User: The target is a nucleotidyltransferase domain-containing protein from Rubrivirga, possibly a single domain of it.

Target sequence: MSTHADPAEDPLVRPLVAQIVAEFDPLRVVLFGSRAAGTARPDSDVDLLVVMPDGTPRRRAMVEIGARLPRPGVGIDLLVTTPAVLAQHGDNPGLVYREILRTGRTLYDAKAAPLLARAVL

Starting minibinder sequence: SKYKGFYSPEELLDKLFKEIEKKRKGILAKISKLSRPEIHLISEELYDLMEKHMEKKAKELGKKELSEKEVEEVLESIKDEAIEIIEKYEKQ

Model: All structures here are computed, so every effect on binding is a prediction, not a measurement.

User: What does Y47F do in the binder's third helix?

Model: The predicted effect is positive, and this design becomes the running best. Tyrosine packs against G94 and L95 in a target loop; phenylalanine keeps those contacts and also reaches N92. Removing the hydroxyl probably lets the ring settle against the loop without a polar group to accommodate.

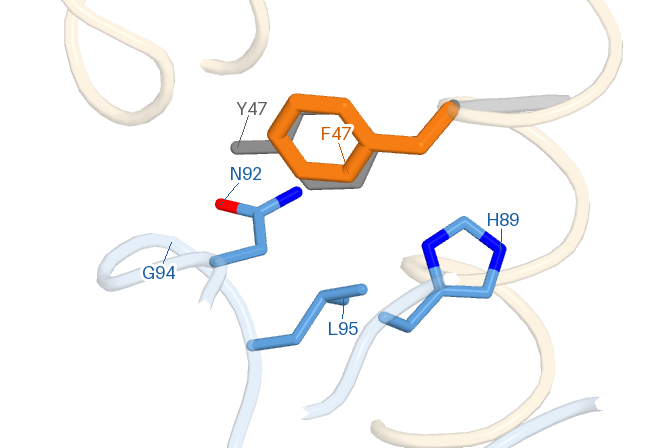
Y47F beside target H89, N92, G94 and L95, with the old side chain in gray, the new one in orange and target residues in blue. Only one of the repeated predictions is pictured each time, with dashes for its possible hydrogen bonds; some don't hold up in repeat predictions, and the text doesn't count them.

User: What about R36I, earlier in that helix?

Model: It is predicted to bind far worse and is not kept. Arginine forms salt bridges with the target's D45, D47 and D77, whereas the isoleucine design has no reliable modeled placement. A short hydrocarbon side chain is probably a poor substitute for a long, positive one beside this acidic cluster.

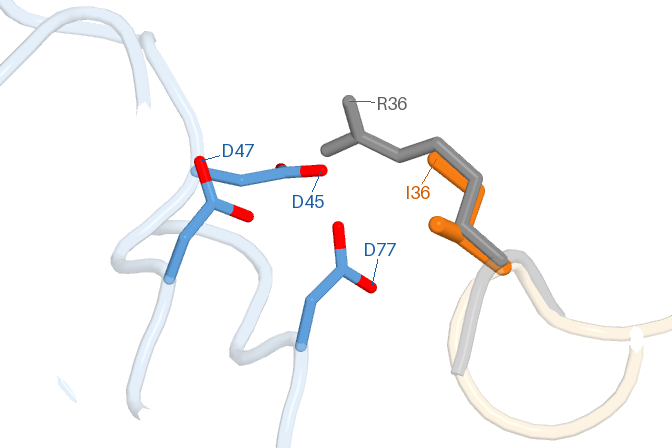
R36I with target D45, D47 and D77.

User: And E38L, also in the third helix?

Model: Predicted binding is about the same, so E38 stays. Glutamate's salt bridge to target R59 gives way to leucine's glancing contact with R59 and M62, and binder K88 loses a backbone hydrogen bond to R59. The salt bridge appears dispensable, but leucine offers little packing in return.

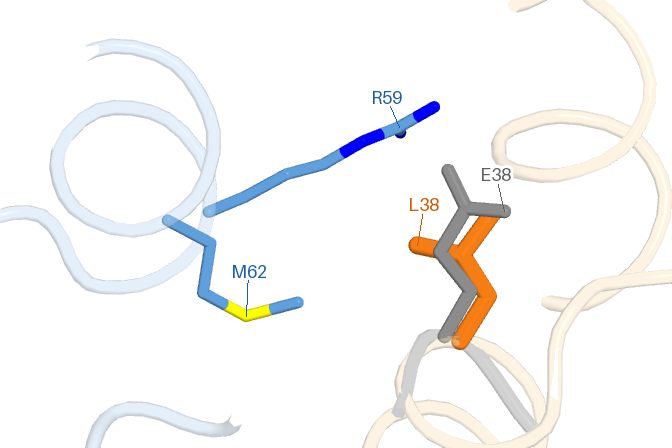
E38L next to target R59 and M62.

User: How does R36E fare?

Model: The predicted effect is strongly negative, and R36 is retained. No convincing complex emerges. Reversing the charge would replace attraction to the target's D45, D47 and D77 with repulsion, although the isoleucine result suggests that losing arginine is damaging enough.

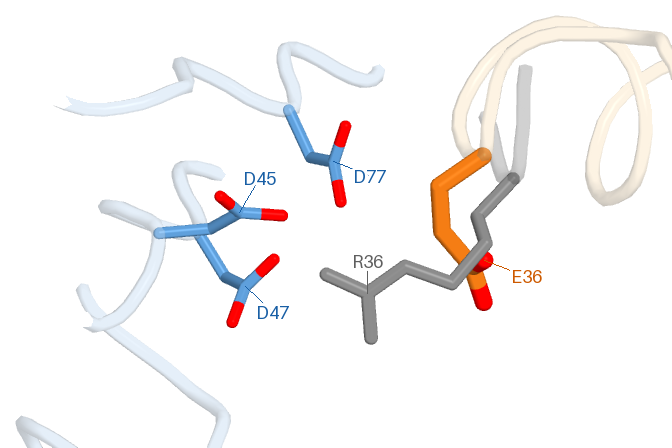
R36E laid onto the earlier design's pose, with target D45, D47 and D77.

User: What happens with Y89E, in the binder's fourth helix?

Model: The predicted effect is neutral, leaving the running best unchanged. Tyrosine packs against target R59 and hydrogen-bonds to it through the backbone. Glutamate keeps the packing and trades that bond for a salt bridge. Meanwhile, binder P37 loses contact with target L79, and binder K88 loses its backbone bond to R59, so gains and losses may cancel.

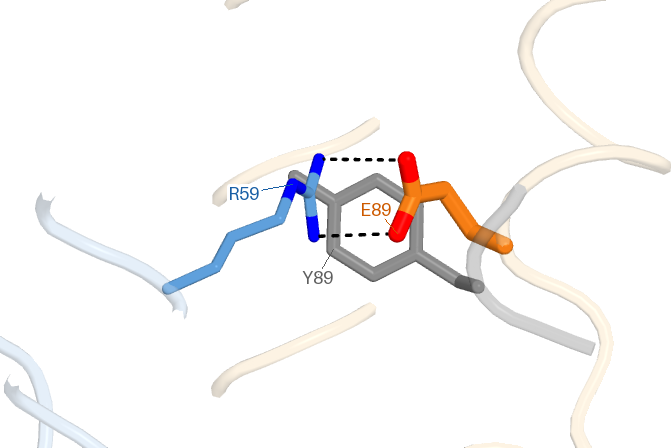
Y89E alongside target R59.

User: What if it comes as part of P9A/E44A/Y89E?

Model: That design is predicted to bind far worse and is dropped. Its position on the target is uncertain. In the running best, P9 in the first helix rests on target P93. E44 in the third helix forms a salt bridge with target R58, hydrogen-bonds to Y97 and packs against V85, H89 and L95. Since Y89E alone is neutral, suspicion falls on the alanines, but their effects cannot be separated.

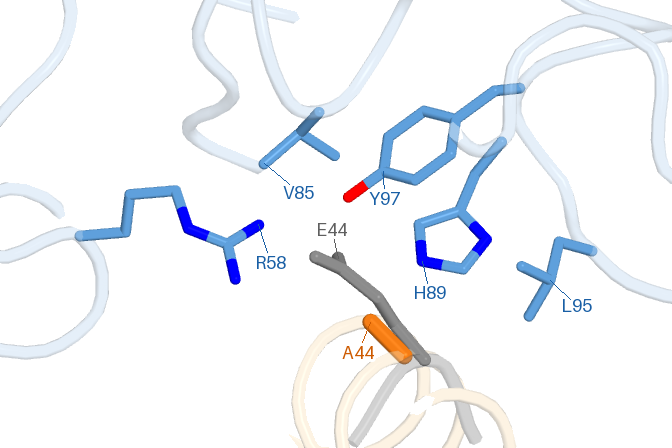
E44A laid onto the earlier design's pose, among target R58, V85, H89, L95 and Y97.

User: What does E38W do?

Model: This design is predicted to bind better and becomes the running best. In place of the salt bridge to target R59, tryptophan packs across R59, M62 and V63 on a target helix. Binder K88 also gains packing against R59. The broad indole ring seems to cover a largely nonpolar surface that leucine only grazes.

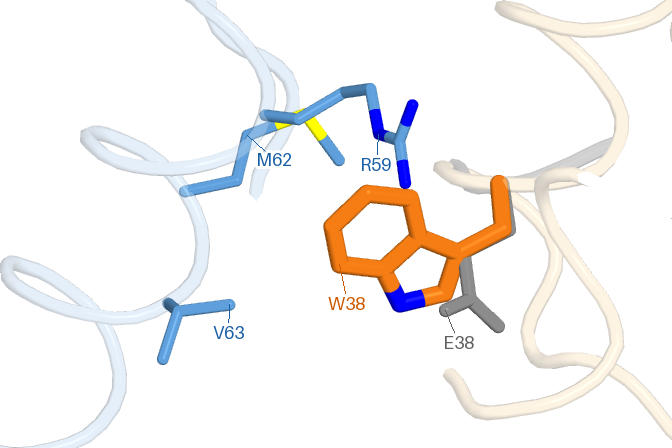
E38W against target R59, M62 and V63.

User: And Y89W?

Model: Here the predicted effect is negative, so Y89 stays. Either ring packs against target R59, but with tryptophan, binder L41 loses target M62, binder F47 loses target N92, and binder K88 loses its backbone hydrogen bond to R59. The larger ring may shift the binder enough to loosen contacts elsewhere.

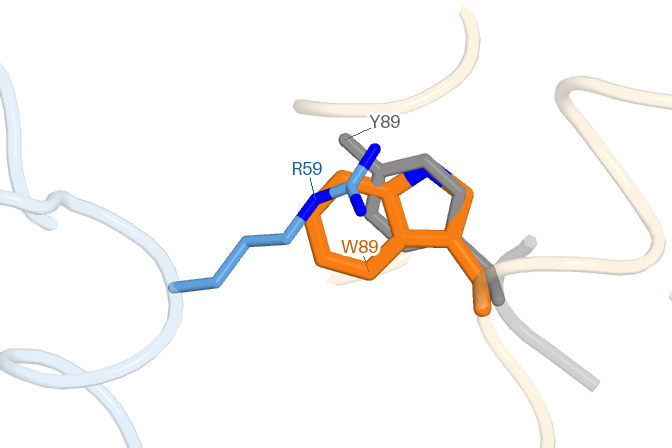
Y89W beside target R59.

User: What about S43I, in the third helix?

Model: The predicted effect is positive, making this the running best. Serine only brushes target L95, while isoleucine packs against it. A larger hydrophobic side chain suits that leucine and apparently outweighs the loss of binder K88's backbone hydrogen bond to target R59.

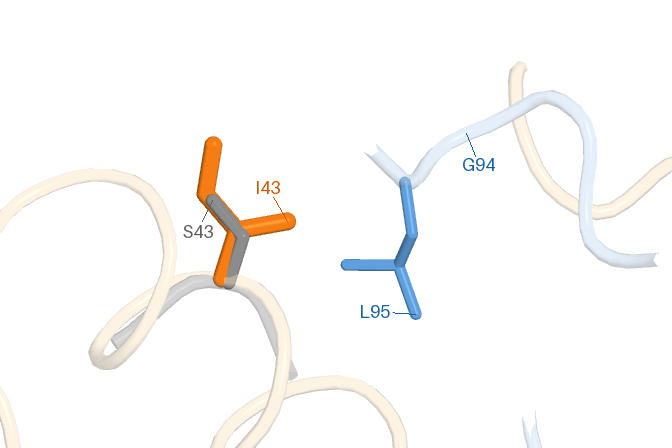
S43I near target G94 and L95.

User: What happens on restoring glutamate with W38E?

Model: It is predicted to bind far worse, and W38 is kept. Packing across target R59, M62 and V63 disappears, and glutamate finds no lasting contact, not even its former salt bridge. Binder L41 gains contact with R59 while binder K88 moves away from it. The design appears to depend on the ring's coverage of this patch.

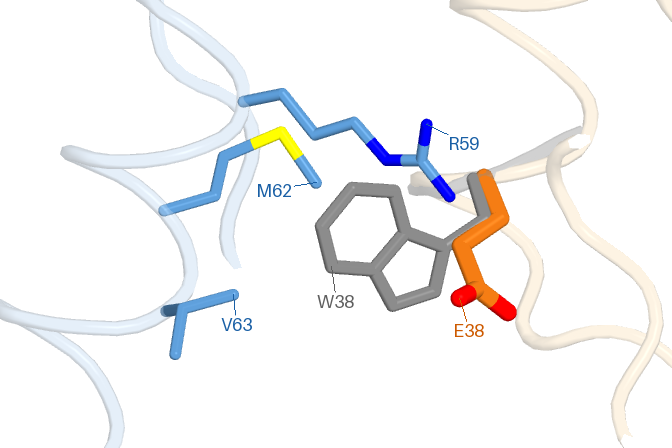
W38E with target R59, M62 and V63.

User: How about Y3P, in the loop at the binder's N-terminus?

Model: The predicted effect is strongly negative, so Y3 remains. Tyrosine hydrogen-bonds to target N92 and packs against it, while proline makes no persistent contact. Proline lacks tyrosine's reach and hydroxyl and also restricts the backbone, any of which could matter.

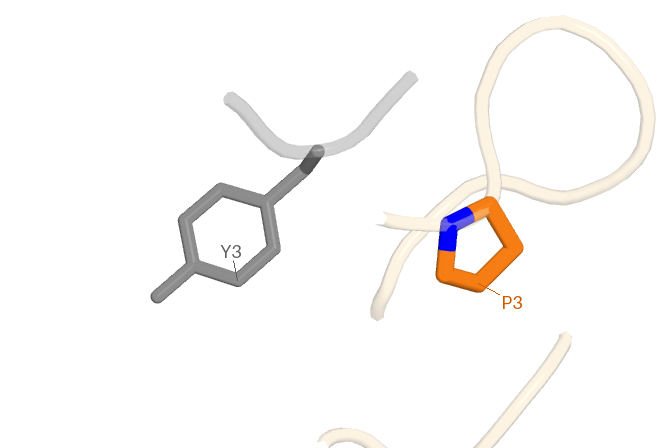
Y3P with the old binder laid onto the new pose and no target residue close enough to be drawn.

User: What does R36Y give?

Model: A design predicted to bind far worse, which is set aside. In the current running best, R36 makes only light contact with target D77, and tyrosine merely skims D77, L79 and V96. Binder H40 gains contacts with target L95, V96 and Y97, but binder L41 loses target L79. These shifts do not readily explain so large a drop, though every replacement so far removes the positive charge near the target's aspartates.

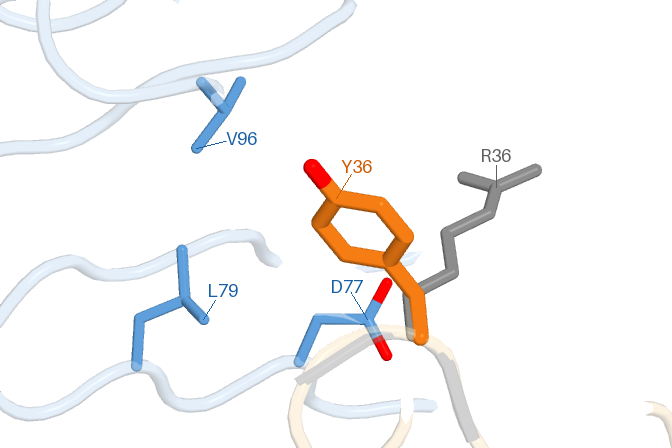
R36Y near target D77, L79 and V96.

User: And E10I/W38H/E51M?

Model: Together their predicted effect is strongly negative, and none is kept. The design has no dependable binding arrangement. Before the substitutions, E10 in the first helix packs on target P93 and G94, W38 covers target R59, M62 and V63, and E51 in the third helix just reaches target Q88. Shrinking the ring and removing the acidic groups could each contribute.

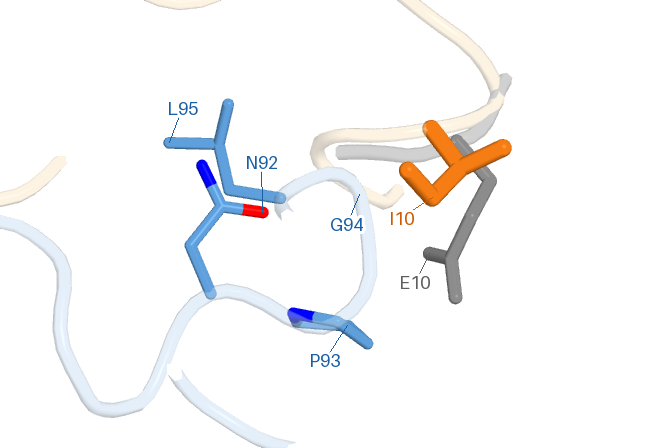
E10I laid onto the earlier design's pose, beside target N92, P93, G94 and L95.

User: What about Y3R/R36K/E44D?

Model: This combination is predicted to bind far worse and is discarded, with no clear placement on the target. Lysine and aspartate preserve charge but change geometry. The shorter aspartate might not reach target R58 and Y97 as E44 does, and Y3R removes the ring that lies against target N92. No single substitution can be blamed.

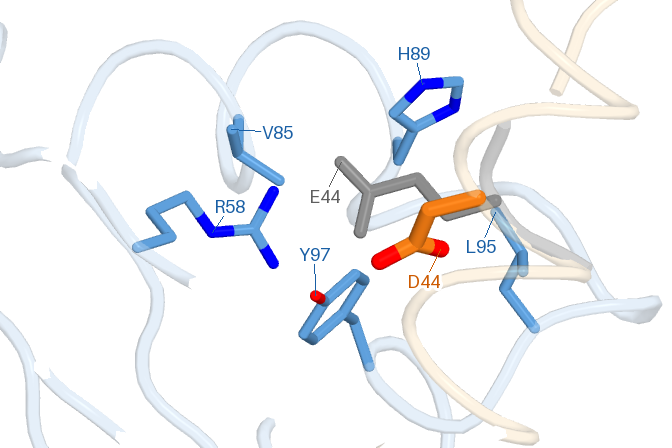
E44D laid onto the earlier design's pose, with target R58, V85, H89, L95 and Y97.

User: How does L13Q do, in the first helix?

Model: Predicted binding is essentially unchanged, and the running best keeps L13. Leucine has no consistent contact with the target, and glutamine only grazes target G94. This position seems too peripheral for the swap to matter.

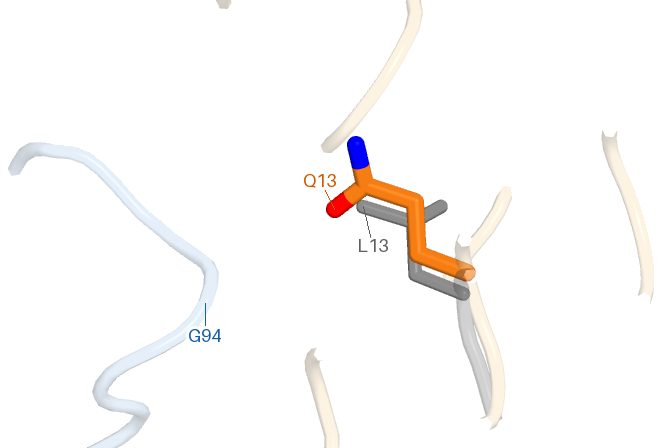
L13Q near target G94.

User: What happens with W38Q/F47N/D48Q, all in the third helix?

Model: The predicted effect is strongly negative, so the running best stands. No trustworthy complex is modeled. Polar amides replace both the ring on target R59, M62 and V63 and the ring on target G94 and L95. D48Q also lengthens a side chain that hydrogen-bonds to target Q88 and H89. Lost aromatic packing is a plausible cause, but it is not isolated here.

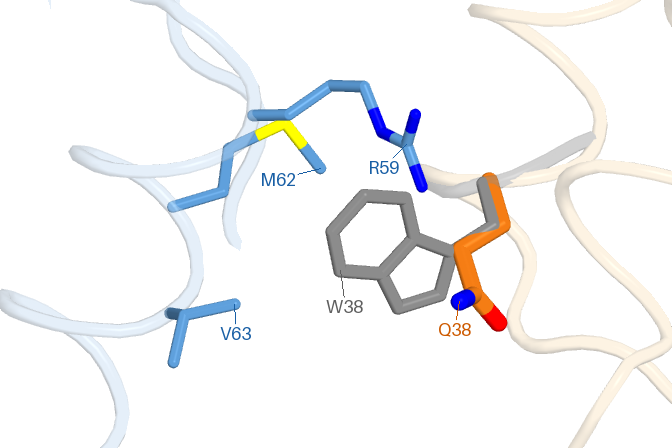
W38Q laid onto the earlier design's pose, with target R59, M62 and V63.

User: What does E51L do alone?

Model: It is predicted to bind far worse, and E51 stays. The leucine design finds no well-defined position on the target. Glutamate's faint contact with target Q88 does not explain a loss this large, though a polar side chain may suit this edge of the interface.

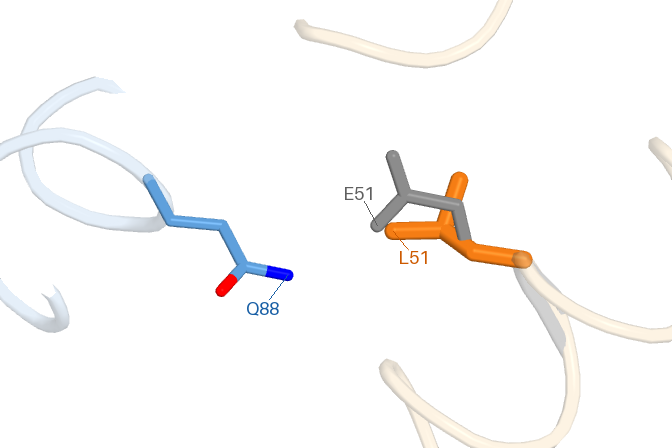
E51L laid onto the earlier design's pose, beside target Q88.

User: And E10M?

Model: Its predicted effect is strongly negative, and it is not carried forward. Glutamate packs against target P93 and G94, while the methionine design cannot be placed with confidence. Methionine could in principle pack there too, so the contacts leave the cause unclear. Charge or polarity may matter.

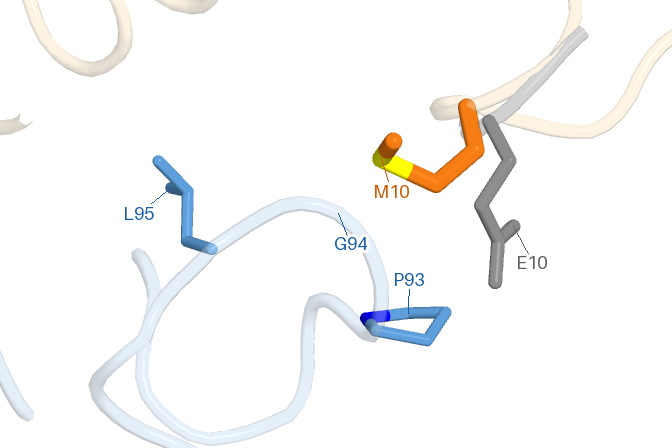
E10M laid onto the earlier design's pose, with target P93, G94 and L95.

User: What about F6A/D48N/M54L?

Model: This design is predicted to bind better and becomes the running best. Asparagine at 48 keeps aspartate's hydrogen bonds to target Q88 and H89 without the charge. Position 6, in the binder's N-terminal loop, and position 54, in its third helix, have no stable target contact before or after. The contacts therefore do not explain the gain, and no one substitution can take the credit.

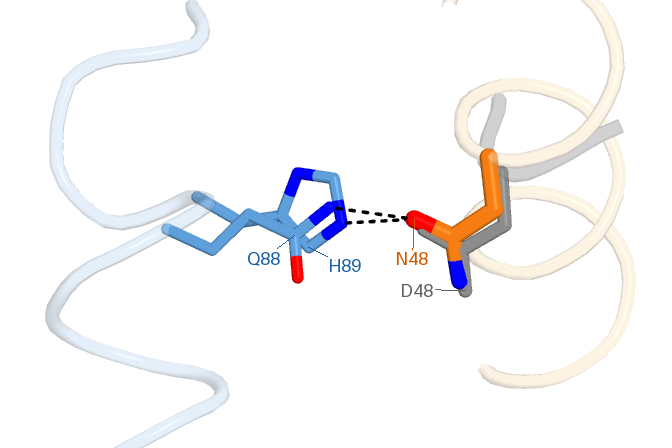
D48N with target Q88 and H89.

User: Which design is best overall?

Model: That last one, which carries F6A/E38W/S43I/Y47F/D48N/M54L relative to the start. It is predicted to bind far better than the starting design, with a confidently modeled interface.

Final sequence: SKYKGAYSPEELLDKLFKEIEKKRKGILAKISKLSRPWIHLIIEELFNLMEKHLEKKAKELGKKELSEKEVEEVLESIKDEAIEIIEKYEKQ

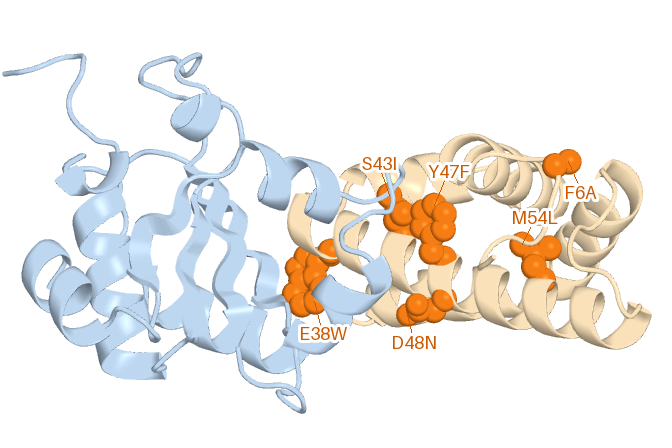
The whole final complex, with the target in pale blue, the binder in pale orange and side chains that differ from the start as orange spheres.

User: What does this target want from a binder?

Model: The predictions favor hydrophobic packing along the binder's third helix, supported by well-placed polar groups. They favor tryptophan at 38 over target R59, M62 and V63, isoleucine at 43 against target L95, and phenylalanine at 47 along target N92, G94 and L95. Binder P37, H40 and L41 gather around target L79, though they are not varied here.

Among the polar positions, the predictions favor keeping binder R36 near target D77, and E51, which hydrogen-bonds to target Q88 in the final model. Binder E44 pairs with target R58 and Y97, and N48 with target Q88 and H89, although both are changed only in combinations. On the target's loop, binder Y3 holds N92, while binder P9 and E10 rest on P93. Position 89 accepts tyrosine or glutamate beside target R59.

The predictions disfavor isoleucine, glutamate or tyrosine at 36, a return to glutamate at 38, proline at 3 and tryptophan at 89. They also disfavor the hydrophobic replacements tried for E10 and E51, so added hydrophobicity looks useful only where it meets a matching nonpolar patch on the target.